User: A histidine on the target, an SCP domain-containing protein from Actinomycetes, meets several consecutive residues of this 66-residue minibinder. How is the interface arranged around it?

Target: MLSLVNAERQKAGCRPLTTNSKLATAAQRHSADMKARNYFSHTSPDGTDPGRRITAAGYRWSTYGENIARGQQTAKSVMTSWMNSSGHRANILNCSFKELGVGVVKGSGGPWWTQNFGAR

Starting binder: DELPLLSEEELHAEIARRERRFLRRRLREAAYRFRYRDEDGRERRVRVWFGRDAEGFLEAQFSVEN

Folding the sequences together gives this model.
């Protein structure tokens, strides 16, 4: 996933992202929660947005973004879908982001994918 | 025209309402912009997008704009 993201960012003239374990923890938790509670949304059923999840994982952000997807079977497939979407492409190609965390959960009705982007 | 300034609670309720509408009406995509005041008193702008890929699988995007 990171390699695919950074390839697109290089084409756009952005610096490559580095992984951040706190962003990854938040992303993995969100993917797991979407599967466990059977929903697809940036907002958890208890009203928690991506920024609160990222903060709860210990990441102090000045800006953030989140991409989610459900059903695409490979990282390449989900990246193709995201790059064909102006909204999702905007997060991937936002040169202000410095760090990335990725979470994926497999299972019936999925997989559930989450990218959390951030800058401090 | 300026977007209405929402509280954080109002923002989340409005996003949830728009998501339910997107799914209920079987839209291919929908994009929304919001403005809200966070718990630190900062005014922030939010972009939200919902859609389906070519195979019909769900995808969504959320970002805070500076």
């Amino acid at each position: 996933m990171l390699s695919l993201v950074n390839a697109e960012r290089q084409k756009a003239g952005c610096r490559p992202l580095t992984t951040n374990s706190k962003l990854a923890t938040a992303a993995q938790r969100h993917s797991a929660d979407m599967k466990a509670r059977n929903y697809f949304s940036h907002t958890s059923p208890d009203g928690t947005d991506p920024g609160r999840r990222i903060t709860a994982a210990g990441y102090r952000w000045s800006t953030y973004g989140e991409n989610i997807a459900r059903g695409q079977q490979t990282a390449k497939s989900v990246m193709t879908s995201w790059m064909n979407s102006s909204g999702h492409r905007a997060n991937i190609l936002n040169c202000s982001f410095k760090e990335l965390g990725v979470g994926v959960v497999k299972g019936s009705g999925g997989p559930w994918w989450t990218q959390n982007f951030g800058a401090r | 025209d300026e977007l209405p300034l929402l509280s954080e609670e109002e923002l989340h309720a409005e996003i949830a309402r728009r998501e339910r509408r997107f799914l209920r009406r079987r839209l291919r995509e929908a994009a929304y912009r919001f403005r809200y005041r966070d718990e630190d008193g900062r005014e922030r702008r939010v972009r939200v997008w919902f859609g389906r890929d070519a195979e019909g699988f769900l995808e969504a995007q959320f970002s805070v704009e500076n």

Advisor: That is target H88. It lies beside binder strand 3, which pairs backbone to backbone with target Y64, E66, I68 and R70. Binder strand 2 and helix 1 add further contacts. All structures and binding outcomes here are computed, not measured. Each candidate is compared with the parent, the best design so far.

User: What does the binder substitution A60Y do?

Advisor: It is predicted to improve binding and is carried forward. On strand 3, alanine already rests against target F40, H42 and I68. Tyrosine keeps these contacts and the strand pairing while also reaching S41, so the ring probably covers this patch more fully.

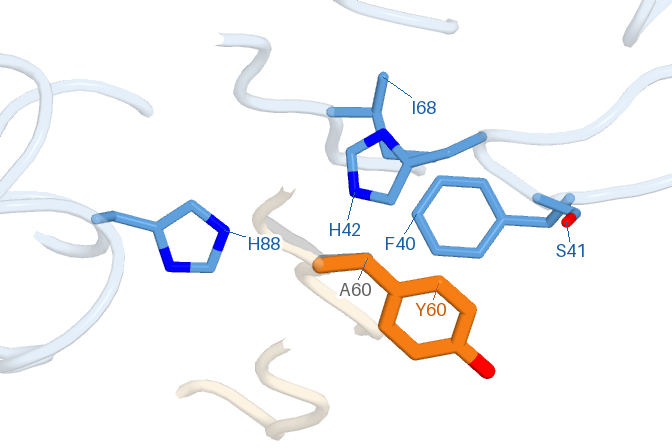
A60Y, with the old side chain gray, the new one orange, and target F40, S41, H42 and I68 blue. Only one of the repeated predictions is pictured each time, with dashes for its possible hydrogen bonds; the description keeps to bonds found in a majority of the models.

User: And W49H, on strand 2?

Advisor: This candidate scores far above the parent and replaces it. Tryptophan lies against target S85, G87 and H88, whereas histidine keeps only G87. Elsewhere, binder R44 and D53 gain hydrogen bonds while E59 and Q61 lose them. A smaller ring may let the binder settle better, though the contacts leave the size of the gain unexplained.

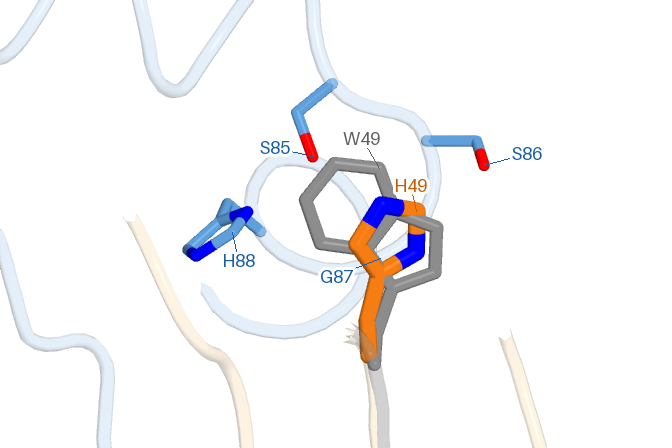
W49H beside target S85, G87 and H88.

User: What about E19V, in helix 1?

Advisor: It is predicted to weaken binding greatly and is dropped. Glutamate only grazes target F40 and S41, which hardly explains such a loss. With valine, the binder cannot be placed reliably, so there are no new contacts to interpret.

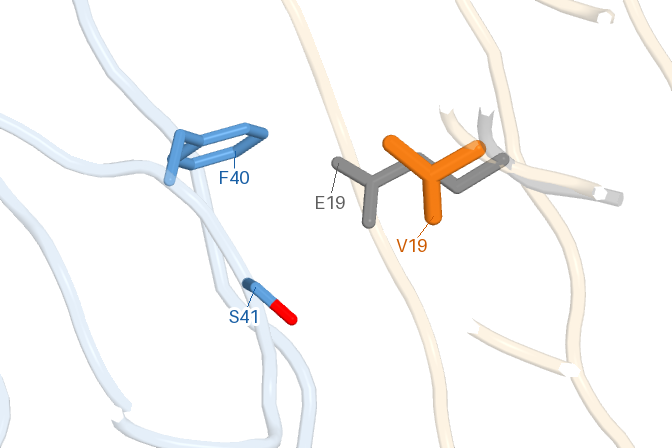
E19V near target F40 and S41.

User: How does Y60S fare?

Advisor: It scores below the parent, so tyrosine stays. Serine hydrogen-bonds to target H42 but, like alanine, does not reach S41. Both small residues trail tyrosine, suggesting that coverage matters more here than an extra polar bond.

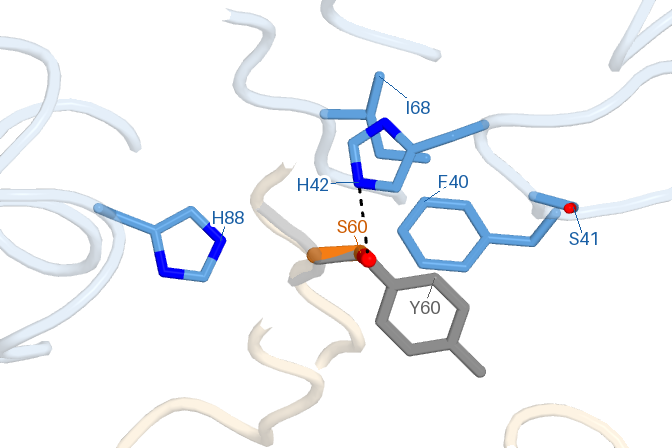
Y60S among target F40, S41, H42 and I68.

User: What happens with E65S?

Advisor: The substitution is predicted to be beneficial and joins the parent. At this end of strand 3, either residue only brushes target T63. A hydrogen bond to target S81 shifts from binder D53 to E59, but the contacts offer no clear reason for the gain.

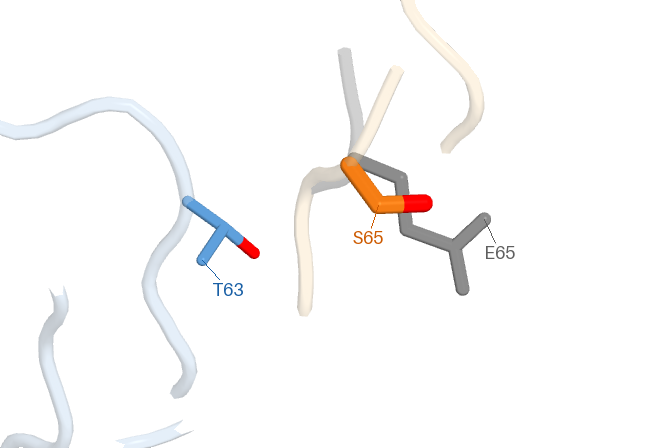
E65S next to target T63.

User: And L58Y, on the same strand?

Advisor: That candidate is predicted to bind far worse, so leucine remains. Both side chains touch target F40, but tyrosine loses the backbone hydrogen bond with target R70. The bulkier ring may pull this end of the strand away from its partner.

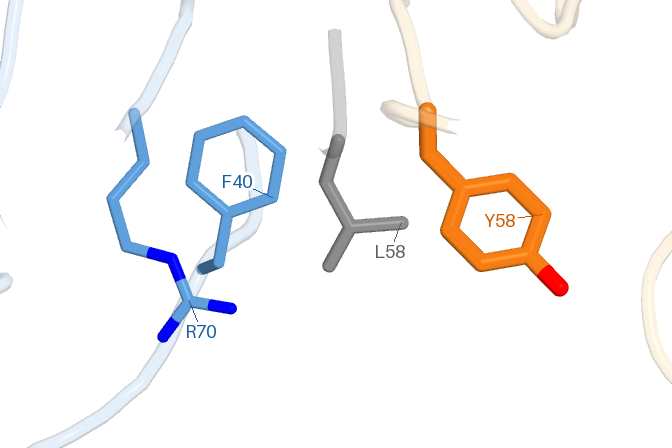
L58Y with target F40 and R70.

User: What does E19V do in the current parent?

Advisor: It again scores far below the parent and is set aside. Here glutamate hydrogen-bonds to target S41, which valine's side chain cannot do. That may contribute, but the earlier parent lacks this bond, and the valine complex is again too uncertain to read.

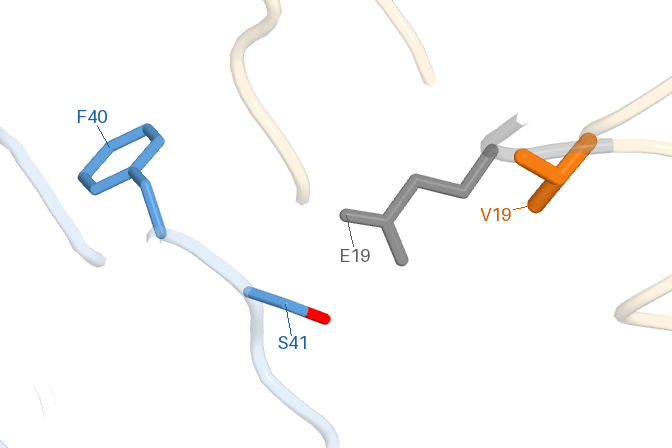
E19V alongside target F40 and S41.

User: How about R44A, on strand 2?

Advisor: It is predicted to impair binding severely, and arginine is kept. Arginine lies against target W61 and hydrogen-bonds to the backbone of S62, while alanine makes no lasting contact. A long side chain with a hydrogen-donating tip seems suited to serving both the ring and the backbone.

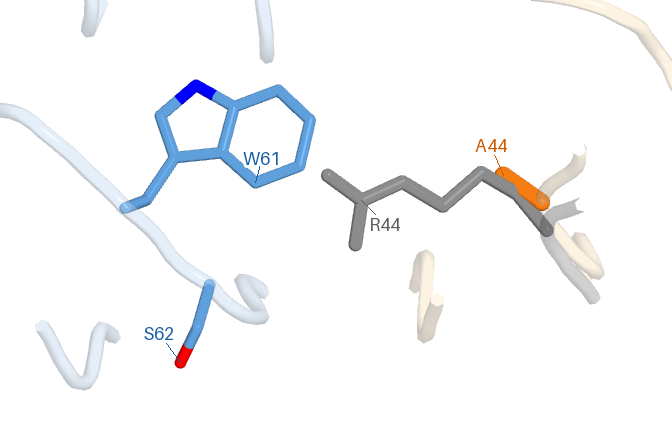
R44A beside target W61 and S62.

User: And H12N, in helix 1?

Advisor: This is predicted to be neutral, leaving the parent unchanged. Histidine hydrogen-bonds to target D49, whereas asparagine scarcely reaches it, so that bond appears to contribute little.

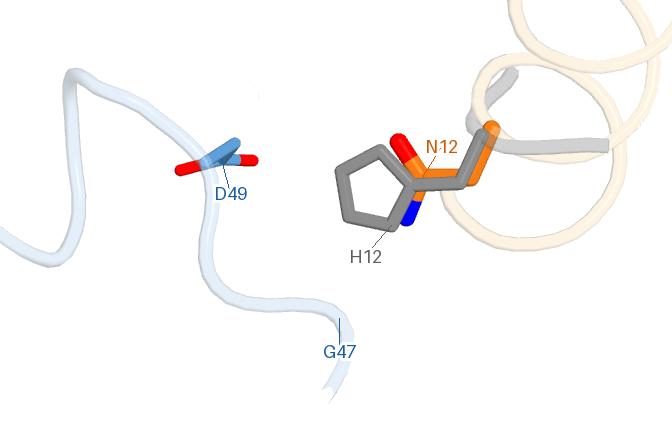
H12N near target G47 and D49.

User: What about V64I, on strand 3?

Advisor: Isoleucine is predicted to weaken binding, so valine stays. Both nestle against target W61 and Y64 and make the same backbone bonds to T63 and Y64. The contacts do not explain the difference, although the extra carbon may crowd the aromatic rings.

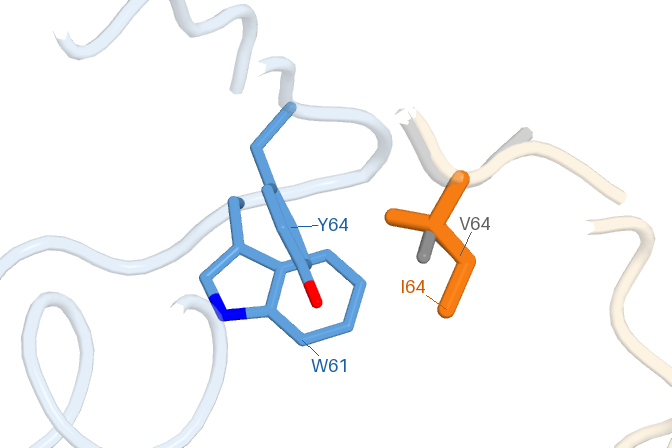
V64I with target W61 and Y64.

User: How does E59S, also on strand 3, compare?

Advisor: It scores about level with the parent and is not adopted. Glutamate hydrogen-bonds to target S81 and leans on W82 and H88. Serine instead bonds to W82, H88 and the backbone of I68, apparently an even trade of polar contacts.

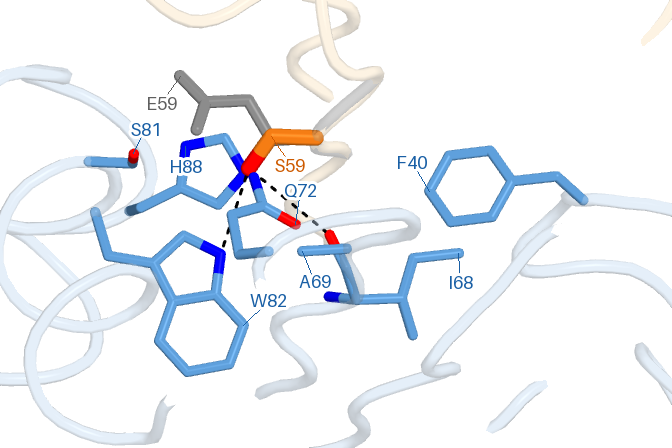
E59S among target I68, S81, W82 and H88.

User: And F57I?

Advisor: It is predicted to be strongly deleterious and is discarded. Early in strand 3, phenylalanine spans the target loop at G71 and Q72, but isoleucine touches only G71. Glycine leaves its backbone accessible, and a flat ring probably lies on that surface better than a branched chain.

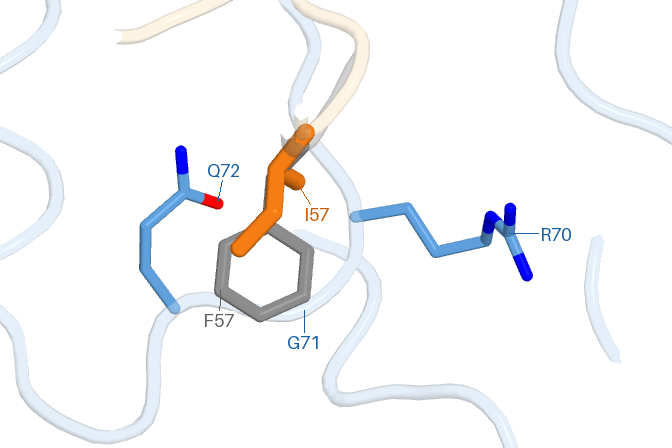
F57I beside target G71 and Q72.

User: What does E8V do in helix 1?

Advisor: The candidate is predicted to bind about as well as the parent, which stands. Glutamate forms a salt bridge with target R52 but also sits near the negative charge of target D49. Valine has no steady contact with either, so losing the attraction may be offset by losing the repulsion.

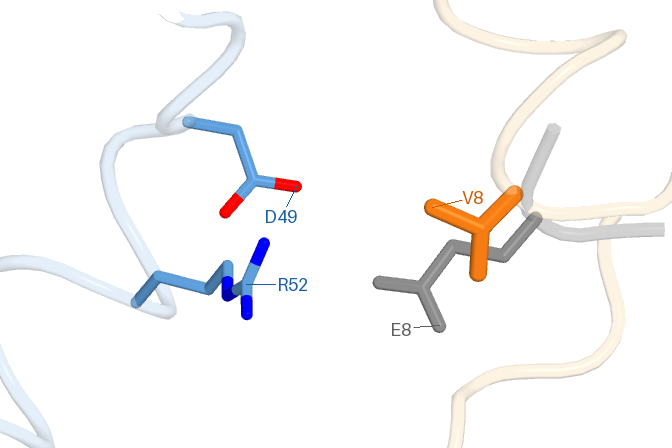
E8V near target D49 and R52.

User: And Q61N, in the middle of strand 3?

Advisor: It scores far below the parent, so glutamine is retained. Glutamine fits against target G87, H88 and N91. Asparagine, one carbon shorter, gives up N91 and hydrogen-bonds to target N67 and the G87 backbone. Reach along the target helix seems to be worth more than those new bonds.

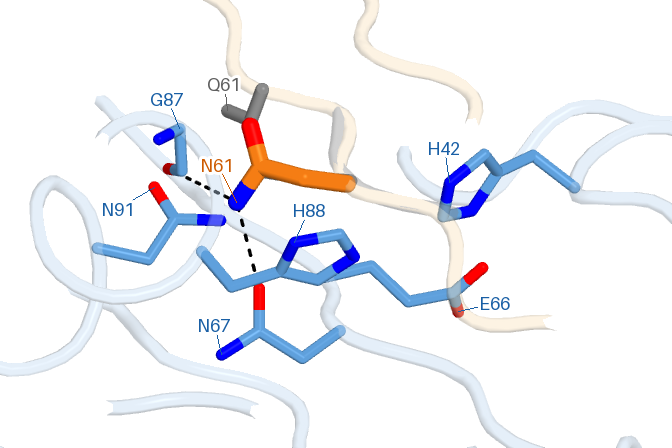
Q61N among target N67, G87, H88 and N91.

User: What about S63D?

Advisor: Aspartate is predicted to impair binding greatly, and serine stays. Both only skim target Y64, G65 and N91, so the contacts give no explanation. One possibility is that a charge is costly so close to the paired strands.

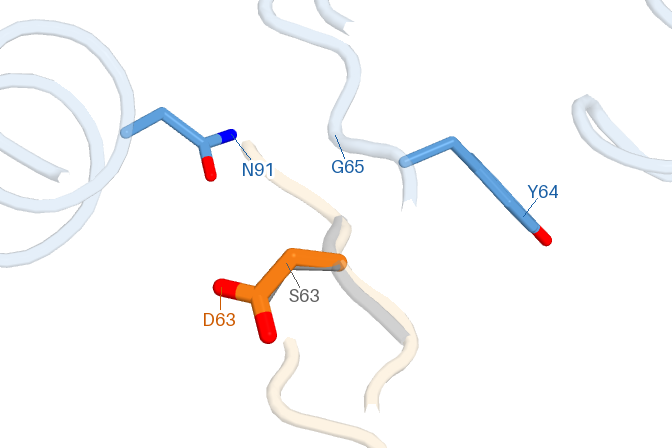
S63D near target Y64, G65 and N91.

User: How does E59I fare?

Advisor: It is predicted to strengthen binding and is carried forward. Isoleucine gives up glutamate's hydrogen bond to target S81 but packs against A69 and S81 as well as W82 and H88. Binder D53 takes over the bond to S81, and binder H49 now touches target H88. Since serine also restores that D53 bond without a gain, nonpolar packing is the likelier cause.

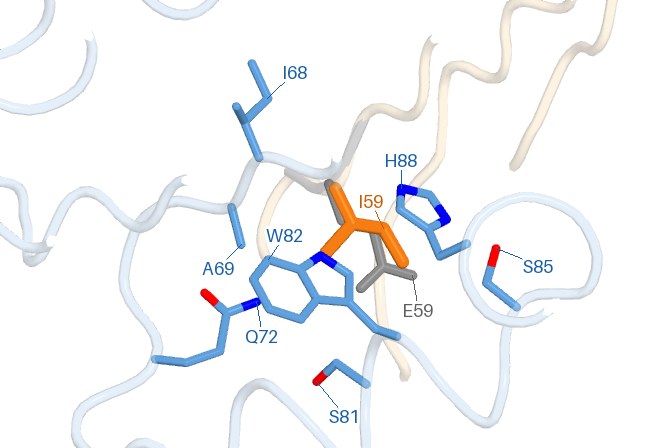
E59I among target A69, S81, W82 and H88.

User: Which design is best overall, and what does this target want?

Advisor: The best carries W49H, E59I, A60Y and E65S. It is predicted to bind far better than the start, with a confidently modelled interface.

Final binder: DELPLLSEEELHAEIARRERRFLRRRLREAAYRFRYRDEDGRERRVRVHFGRDAEGFLIYQFSVSN

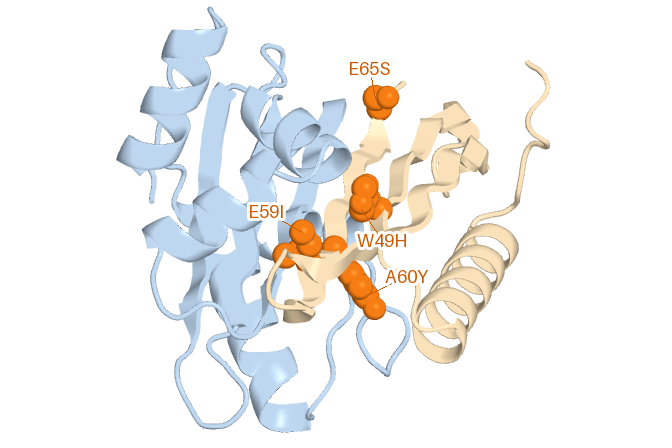
The final complex, with the target pale blue, the binder pale orange and the substituted side chains as orange spheres.

The predictions favor a binder strand that pairs with the target's through L58, Y60, F62 and V64. Along it, they favor aromatic rings at 57, over target G71 and Q72, and at 60, over target F40 to H42. They also prefer a branched nonpolar residue at 59, beside target W82 and H88, and glutamine's reach at 61. Binder F62 rests on target H42, P50 and Y64, though no candidate varies it.

Away from that strand, the predictions favor arginine at binder position 44, histidine over tryptophan at 49, and glutamate over valine at 19, while 8 and 12 tolerate the substitutions tried. They disfavor the larger tyrosine at 58 and isoleucine at 64, small residues at 44 and 60, and acidic residues in place of serine at 63 and 65.